# Mutating a nanobody against YggL

The target is the bacterial 50S ribosome-binding protein YggL.

Target sequence: MLKTLEIHNKKKRLRKKLYLGEFAIYGFEFNCKVNTNTEEELDKFLDDIIDLVERRALVVAGGGEPENFDMFVCSSYRYGSVTEEDRNAFAKWLSNHSLVSEMTISELVDVNYGI

Starting nanobody, numbered sequentially rather than by an antibody scheme: QVQLQESGGGLEQPGGSLRLSCATSGVPFRIIAMGWYRQAPGKQRELVATFFKTGRISYADFVEGRFTISRDNAKNTVYLQMNGLRPEDTAVYYCHAFLRTLEEGRPGNYWGQGTQVTVSS

Modelled complex:
């Protein structure tokens, strides 16, 4: 009993330290075209994305040109992970946006392992 | 702490070539995206090329096929091969990485000090 509890605790600590199992950290990528006519429209789009990101305690990198806009989205927390709910919120927001076309969004990807 | 070290900038003639390198080092980390931005005097910093861990590569439209980003994962190094250089390519080129450190655990954006590229007629 006592020996089993010690092994379990070490195994869980290792999983957490290595971001494995229940501690896996996920993110996702999206790509789209932003059909802006003015810099002001692009700035508004960027501000809206930043607002969505901050409301969900996420962080992003990327951007680029309106014709090829790319971002990778992660949780801002050490042990936080992007969820399917987060991904779906972004997908819905992008697909409903009048300026956005040619949108693609990845499945959740392990941030620490894989590709 | 994580460090980005750029190299390979310099002076070149129109039509010439340069190869920029950026090595990432420091505490253990995982790179999510890495690439190059540039900033000319009086202008905003702009994307040149970015490579994502998913395998996607993004280039700015002004690159027009002249630049190629590549990586050596074993060395945590990203390269920018710049061909067909033009005077308007004159700028400070900054290495950028979006990564997580194992100790910090939170993803963050990291920048190098920049390397000057000058293309003169």
């Amino acid at each position: 009993m006592l020996k089993t509890l010690e092994i379990h605790n070490k195994k869980k600590r290792l999983r957490k330290k290595l971001y494995l199992g229940e501690f896996a950290i996920y993110g996702f990528e999206f790509n789209c075209k932003v059909n802006t006519n003015t810099e002001e429209e692009l700035d508004k789009f960027l501000d809206d994305i930043i607002d969505l990101v901050e409301r969900r305690a996420l962080v992003v990198a990327g951007g680029g040109e309106p014709e090829n806009f790319d971002m990778f989205v992660c949780s801002s927390y050490r042990y936080g992970s992007v969820t399917e709910e987060d991904r779906n919120a972004f997908a819905k927001w992008l697909s409903n946006h009048s300026l956005v076309s040619e949108m693609t969004i990845s499945e959740l990807v392990d941030v620490n392992y894989g590709i | 702490q994580v460090q980005l070290q750029e190299s390979g900038g310099g002076l070149e003639q129109p039509g010439g070539s340069l190869r920029l390198s950026c090595a990432t080092s420091g505490v253990p980390f995982r790179i999510i995206a890495m690439g190059w931005y540039r900033q000319a005097p009086g202008k905003q910093r702009e994307l040149v090329a970015t490579f994502f861990k998913t395998g996607r590569i993004s280039y700015a439209d002004f690159v027009e096929g002249r630049f190629t980003i590549s990586r050596d994962n074993a060395k945590n190094t990203v390269y920018l091969q710049m061909n067909g250089l033009r005077p308007e390519d004159t700028a400070v080129y900054y290495c950028h990485a979006f990564l997580r450190t194992l100790e910090e655990g939170r993803p963050g954006n990291y920048w190098g000090q920049g390397t000057q590229v000058t293309v003169s007629s």

All structures and changes in binding described here are computed predictions, not laboratory measurements.

## Design 1: L102I

What happens if the nanobody's L102, in CDR3, becomes isoleucine, which is the same size but branches closer to the backbone?

Result: The mutation is predicted to be harmless but brings no gain, so the starting design remains the current lead. Both residues hydrogen-bond through their backbone to the target's Y19, while only leucine also packs against it. That packing apparently contributes little here.

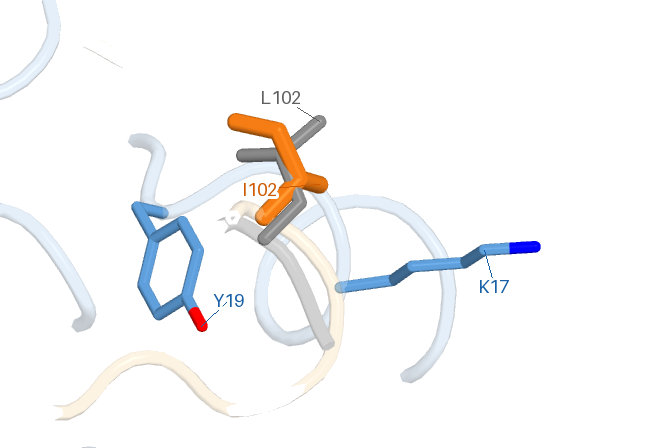
L102I near target residues K17 and Y19, with the old side chain in gray, the new one in orange and the target's residues in blue. Only one of the repeated predictions is pictured each time, with dashes for its possible hydrogen bonds; the text counts only contacts that most of the models share.

## Design 2: T54S

Serine is threonine without its methyl group. Does that difference matter at position 54 of CDR2?

Result: It does: T54S is predicted to be harmful and is dropped. T54 hydrogen-bonds to the target's E29 and rests against it, whereas the serine variant cannot be placed reliably on the target. Since serine keeps the hydroxyl, the methyl probably supplies packing or holds that hydroxyl in position.

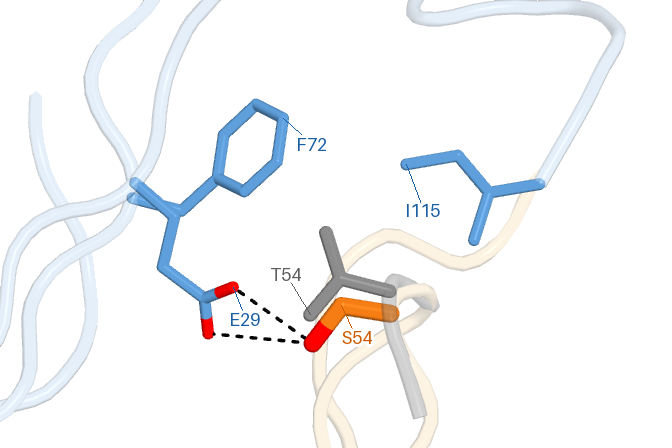
T54S with the target's E29, F72 and I115.

## Design 3: S58K

What if the short, neutral S58 in CDR2 gives way to a long, positively charged lysine?

Result: This mutation is predicted to be helpful, and the design becomes the current lead. S58 hydrogen-bonds to the target's N68 and D70. K58 instead forms salt bridges with E65 and D70, lies against D70 and hydrogen-bonds to the backbone of N68. A positive charge with long reach seems well suited to this acidic patch.

The rest of the interface adjusts too. The nanobody's I32 now touches target C74, and its Y37 and N109 hydrogen-bond to the target backbone at G62 and V60, respectively. In exchange, nanobody L47 leaves target G64, and nanobody K53 loses its bond to the backbone of target D110.

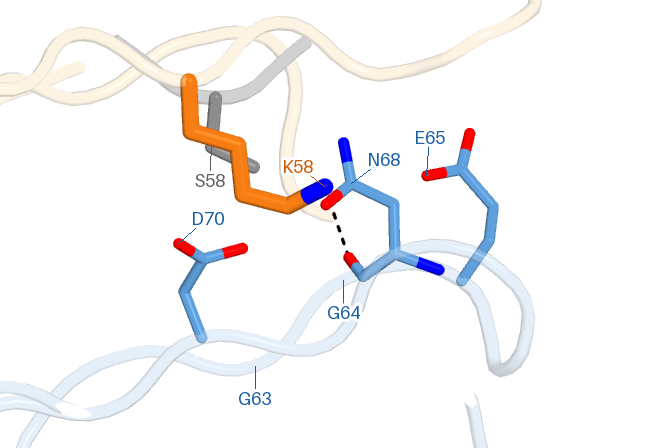
S58K among target residues G63, G64, E65, N68 and D70.

## Design 4: T54S alongside K58

With lysine now at 58, how does the same loop respond to T54S?

Result: This time the mutation is predicted to be very harmful, and threonine stays. In the current lead, T54 still bonds to and packs against the target's E29, and it also touches V109. The variant has no dependable model, but losing a methyl beside that valine could explain the larger penalty.

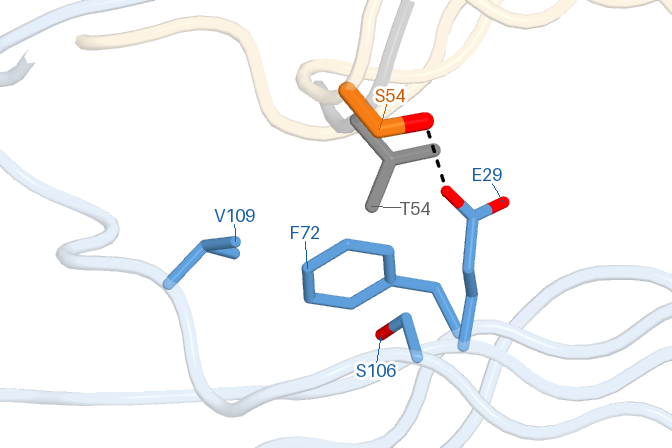
T54S beside the target's E29, F72, S106 and V109.

## Design 5: F98Y, L102F and G105S

How does CDR3 take an added hydroxyl at 98, an aromatic ring at 102 and a small side chain at 105, all at once?

Result: The combination is predicted to be severely harmful and is set aside. In the current lead, F98 sits against the target's V59, V60, A61 and C74, the backbone of L102 bonds to target Y19, and G105 only grazes target Y19 and R78. How the variant would sit is uncertain. A hydroxyl on that nonpolar patch is one suspect, but this design cannot separate the three mutations.

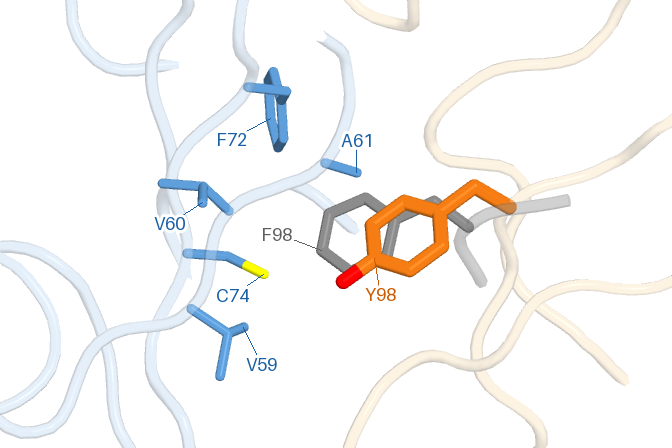
F98Y with target residues V59, V60, A61, F72 and C74.

## Design 6: K53G, R106E and P107A

Suppose CDR2 loses its side chain at 53, while CDR3 reverses its charge at 106 and trades proline for alanine at 107. What follows?

Result: Together these are predicted to be very harmful, so none is kept. In the current lead, K53 contacts the target's D110 and V111, R106 lies along target R78, and P107 rests on target V59, C74 and S75. No trustworthy complex emerges for the variant. Reduced packing and looser loops may both contribute, though no single mutation can be blamed.

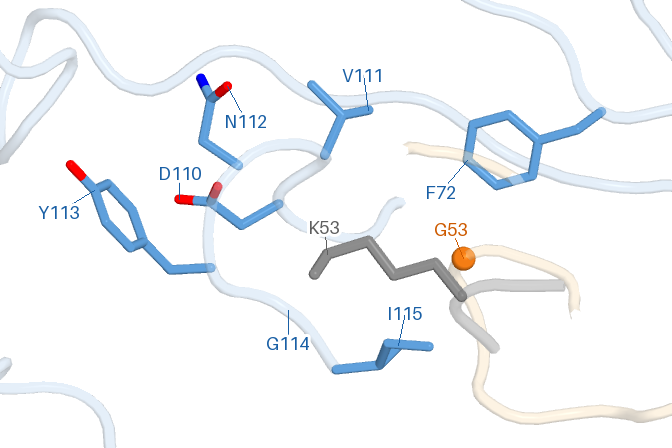
K53G near the target's F72 and the stretch from D110 to I115.

## Design 7: N109Q

Glutamine carries the same amide as asparagine, one carbon farther out. What does that extra length do at the nanobody's position 109, in CDR3?

Result: A strongly harmful effect is predicted, and the current lead stands. N109 hydrogen-bonds to the backbone of the target's V60, while the variant's placement is unresolved. In these surroundings, the longer side chain may be unable to make that bond without disturbing its neighbors.

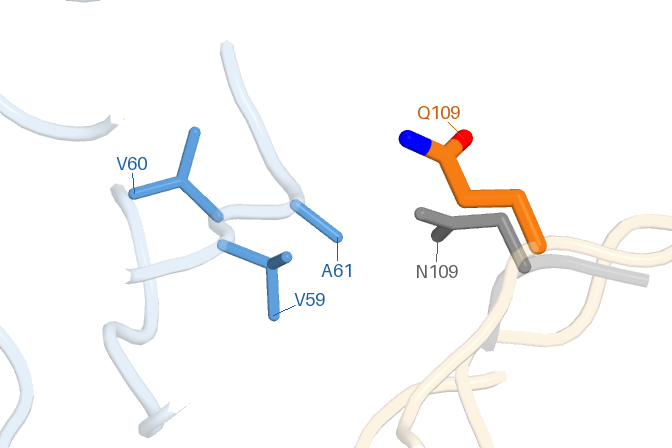
N109Q beside target residues V59, V60 and A61.

## Design 8: F98Y

What does the tyrosine at CDR3 position 98 do when it comes alone?

Result: By itself, F98Y is predicted to be very harmful, and phenylalanine is retained. F98 covers the largely nonpolar surface of target V59, V60, A61 and C74. The variant yields no reliable contacts, but burying a hydroxyl without a partner is a likely cost. This mutation could be enough to account for design 5.

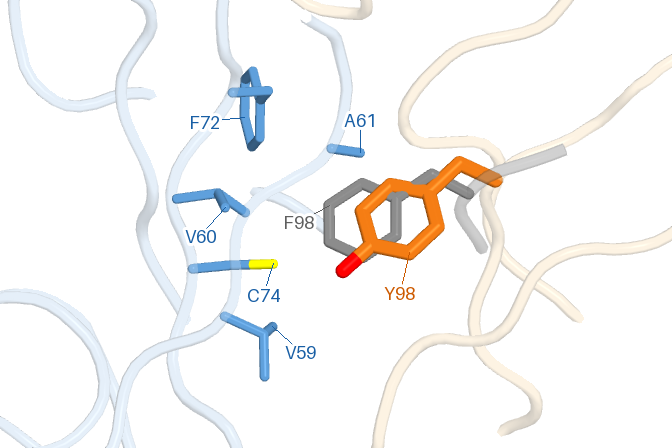
F98Y against the target's V59, V60, A61, F72 and C74.

## Design 9: R100Y

How does the nanobody fare when the flexible, charged R100 of CDR3 becomes an aromatic tyrosine?

Result: The swap is predicted to be harmful, and this design is not adopted. Both residues pack against the target's I25 and V111 and hydrogen-bond to N112. Tyrosine adds contact with Y19 but gives up arginine's bond to the backbone of R78.

Elsewhere, nanobody L47 and L102 regain packing on target G64 and Y19, respectively, while nanobody R30 loses its bond to the backbone of N112. Here the lost hydrogen bonds seem to outweigh the added packing.

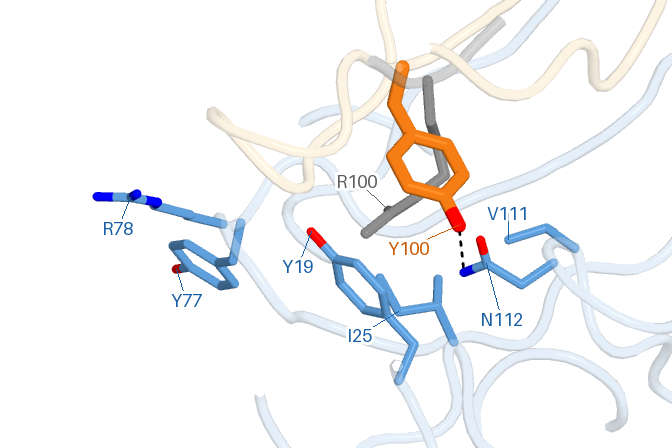
R100Y among target residues Y19, I25, R78, V111 and N112.

## Design 10: H96N, F98Y and L102M

Does F98Y behave differently with two other CDR3 companions, a smaller asparagine at 96 and a flexible methionine at 102?

Result: No, this set is also predicted to be severely harmful and is discarded. In the current lead, H96 merely brushes the target's A61, next to the contacts of F98, and L102 bonds to target Y19 through its backbone. The variant finds no convincing fit. F98Y could explain that alone, so little can be concluded about the other two.

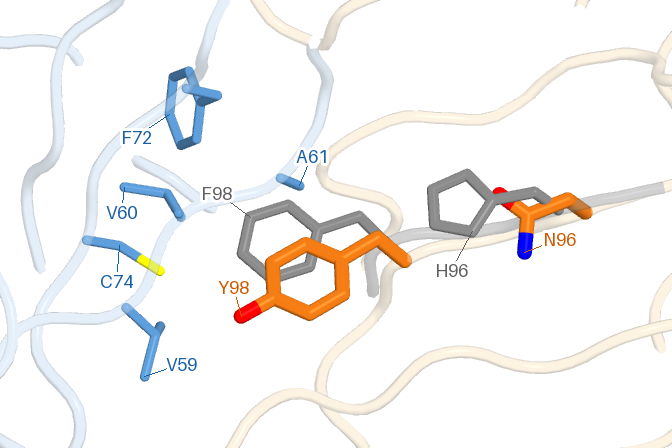
F98Y and H96N with the target's V59, V60, A61, F72 and C74.

## Design 11: P107L

What comes of replacing the compact ring of P107 in CDR3 with a larger hydrophobic leucine?

Result: Leucine is predicted to be very harmful here, so proline stays. P107 nestles against the target's V59, C74 and S75, whereas the variant cannot be positioned with confidence. Proline probably provides both a close fit and a restrained backbone, which hydrophobicity alone cannot replace.

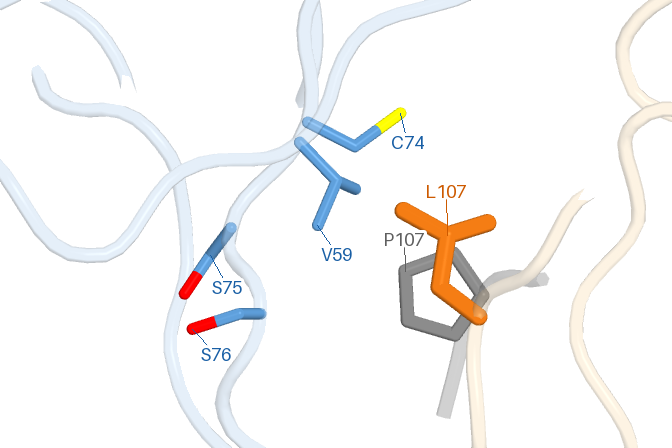
P107L near target residues V59, C74, S75 and S76.

## Design 12: R30L

Turning to CDR1, what if the charged R30 becomes a nonpolar leucine?

Result: The prediction is strongly harmful, leaving the current lead unchanged. R30 leans on the target's N112 and hydrogen-bonds to its backbone. The variant's arrangement is uncertain, but a leucine side chain cannot make such a bond, which may explain the loss.

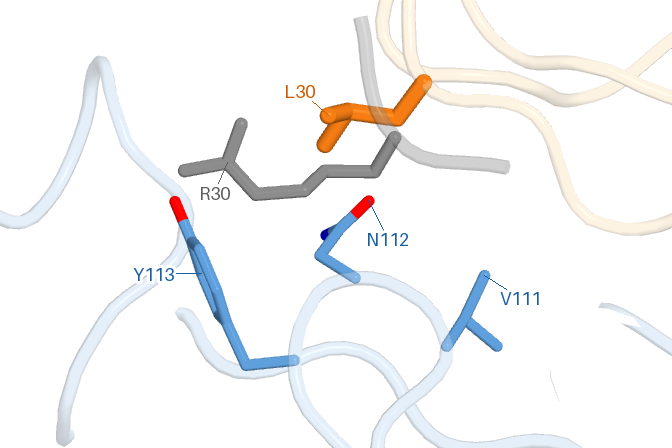
R30L beside the target's V111, N112 and Y113.

## Design 13: I32E

And the opposite kind of change in CDR1, from the nonpolar I32 to a charged glutamate?

Result: I32E is predicted to be very harmful and is not kept. Isoleucine packs against the target's F72, C74 and V111, and no credible complex is obtained with glutamate. A carboxylate there would presumably shed water without finding a compensating charge.

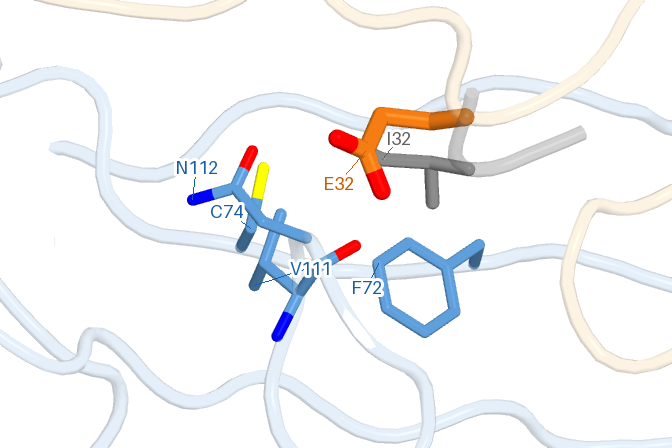
I32E with target residues F72, C74, V111 and N112.

## Design 14: K53L, R100Y and N109Q

What happens when a leucine at CDR2 position 53 arrives together with R100Y and N109Q in CDR3?

Result: The trio is predicted to be helpful, and all three join K58 in the current lead. Where K53 touches the target's D110 and V111, L53 meets a hydrophobic cluster of F72, V109 and V111. Y100 packs against target Y19, I25 and V111, without arginine's hydrogen bonds to R78 and N112. The nanobody's Q109 preserves the bond to the backbone of target V60.

CDR3 also gains contacts. L102 packs against target Y19, and the backbones of E103 and G105 hydrogen-bond to target Y79.

R100Y and N109Q are each predicted to be harmful alone, so the effects do not simply add. Leucine may seat the nanobody in a way that accommodates them, but K53L is not tested separately, and the credit belongs to the combination.

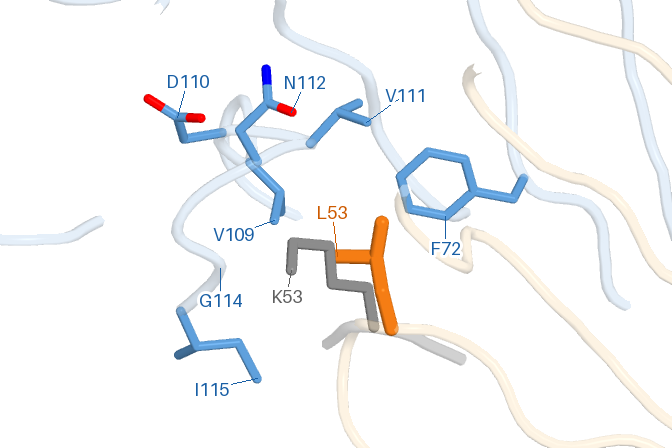
K53L among target residues including F72, V109, D110 and V111.

## Design 15: R30S

Back in CDR1, how does a small, polar serine compare with R30?

Result: Serine is predicted to be helpful and is carried into the current lead. Like arginine, it touches and hydrogen-bonds to the target's N112, although the bond is no longer to the backbone. The gain comes despite nanobody I32 losing contact with target C74, and F98 with target V60. Set beside R30L, made in an earlier lead, this suggests that hydrogen bonding matters more here than size or charge.

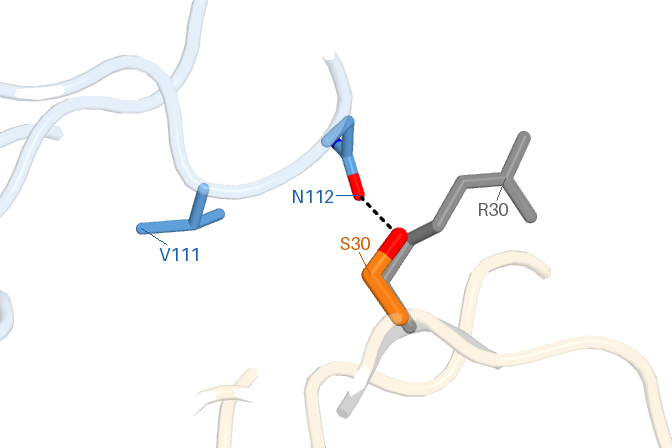
R30S next to the target's V111 and N112.

## Design 16: G105R

What if G105 in CDR3, which has no side chain, acquires the long, charged one of arginine?

Result: This is predicted to be severely harmful, and glycine remains. G105 makes a backbone-to-backbone hydrogen bond with the target's Y79, while the variant has no well-defined position. Arginine may crowd the target or disfavor the loop shape behind that bond.

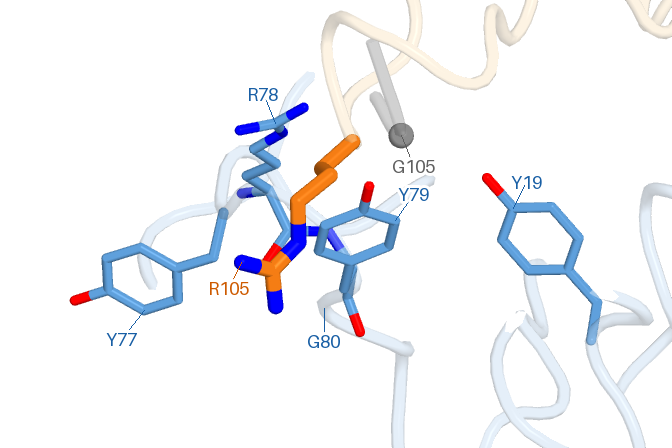
G105R laid onto the earlier design's pose, with target residues Y19, Y77, R78, Y79 and G80.

## Design 17: G105T

Is the answer different for threonine, which is smaller than arginine and uncharged?

Result: It is not: G105T is predicted to be very harmful and is dropped. Again the model is too uncertain to show whether the bond to target Y79 survives. The shared outcome of such different side chains suggests that the loop depends on glycine's small size or backbone freedom.

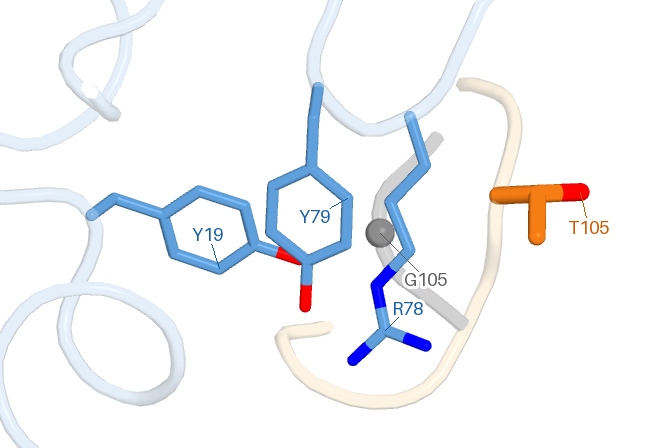
G105T with the target's Y19, R78 and Y79.

## Design 18: E103D

What does shortening E103 in CDR3 by one carbon do, with its charge unchanged?

Result: The mutation is predicted to be harmless, with no clear benefit, so the current lead keeps glutamate. The backbone of E103 hydrogen-bonds to the target's R78, and that of D103 to both R78 and Y79. The added bond makes no evident difference, and side-chain length probably matters little because the backbone makes the contact.

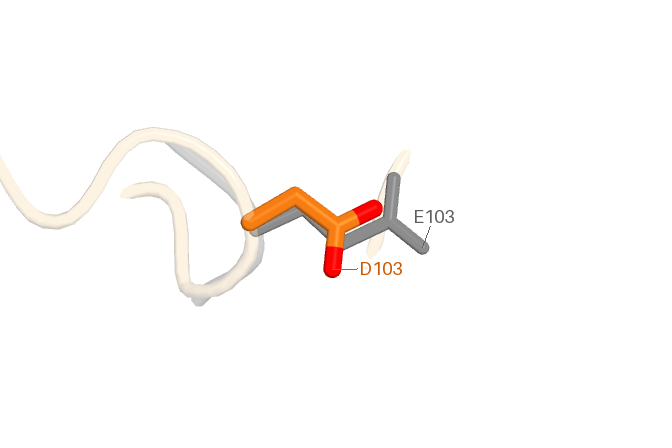
E103D, with no target residue close enough to be drawn.

## The final design

The best design carries R30S, K53L, S58K, R100Y and N109Q. It is predicted to bind far better than the starting nanobody, and its interface is modelled with confidence.

Final sequence: QVQLQESGGGLEQPGGSLRLSCATSGVPFSIIAMGWYRQAPGKQRELVATFFLTGRIKYADFVEGRFTISRDNAKNTVYLQMNGLRPEDTAVYYCHAFLYTLEEGRPGQYWGQGTQVTVSS

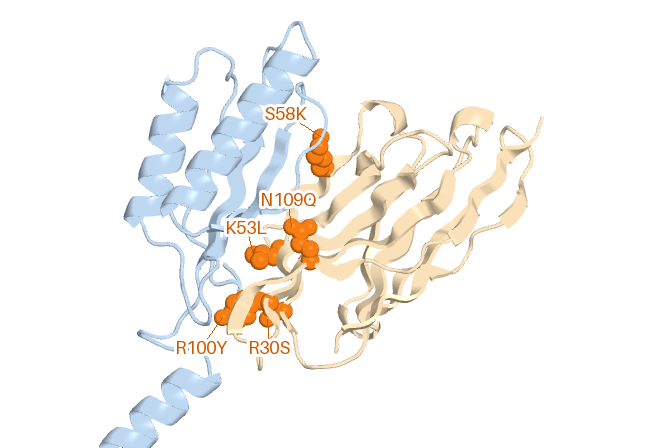
The whole final complex, with the target in pale blue, the nanobody in pale orange and the side chains that differ from the start as orange spheres.

## What does YggL want from a binder?

The predictions favor nonpolar side chains over the target's V59, A61, F72, C74, V109 and V111. The nanobody supplies them through I32, F52, L53, F98 and P107. L53 is supported only as a set with Y100, which covers target Y19, I25 and V111, and Q109, which bonds to the backbone of target V60.

Around the target's acidic E29, E65 and D70, they favor positive and hydrogen-bonding groups from CDR2: lysine at 58 and threonine at 54, alongside the unmutated R56. Facing target N112, a small polar serine does best of the residues tried at 30. CDR3 meets target Y19, R78 and Y79 largely through its backbone, tolerating conservative changes at 102 and 103 but preferring glycine at 105.

In the nanobody, the predictions argue against a negative charge at 32, a hydroxyl on the ring at 98, leucine at 30 or 107, arginine or threonine at 105, and removing the methyl of T54.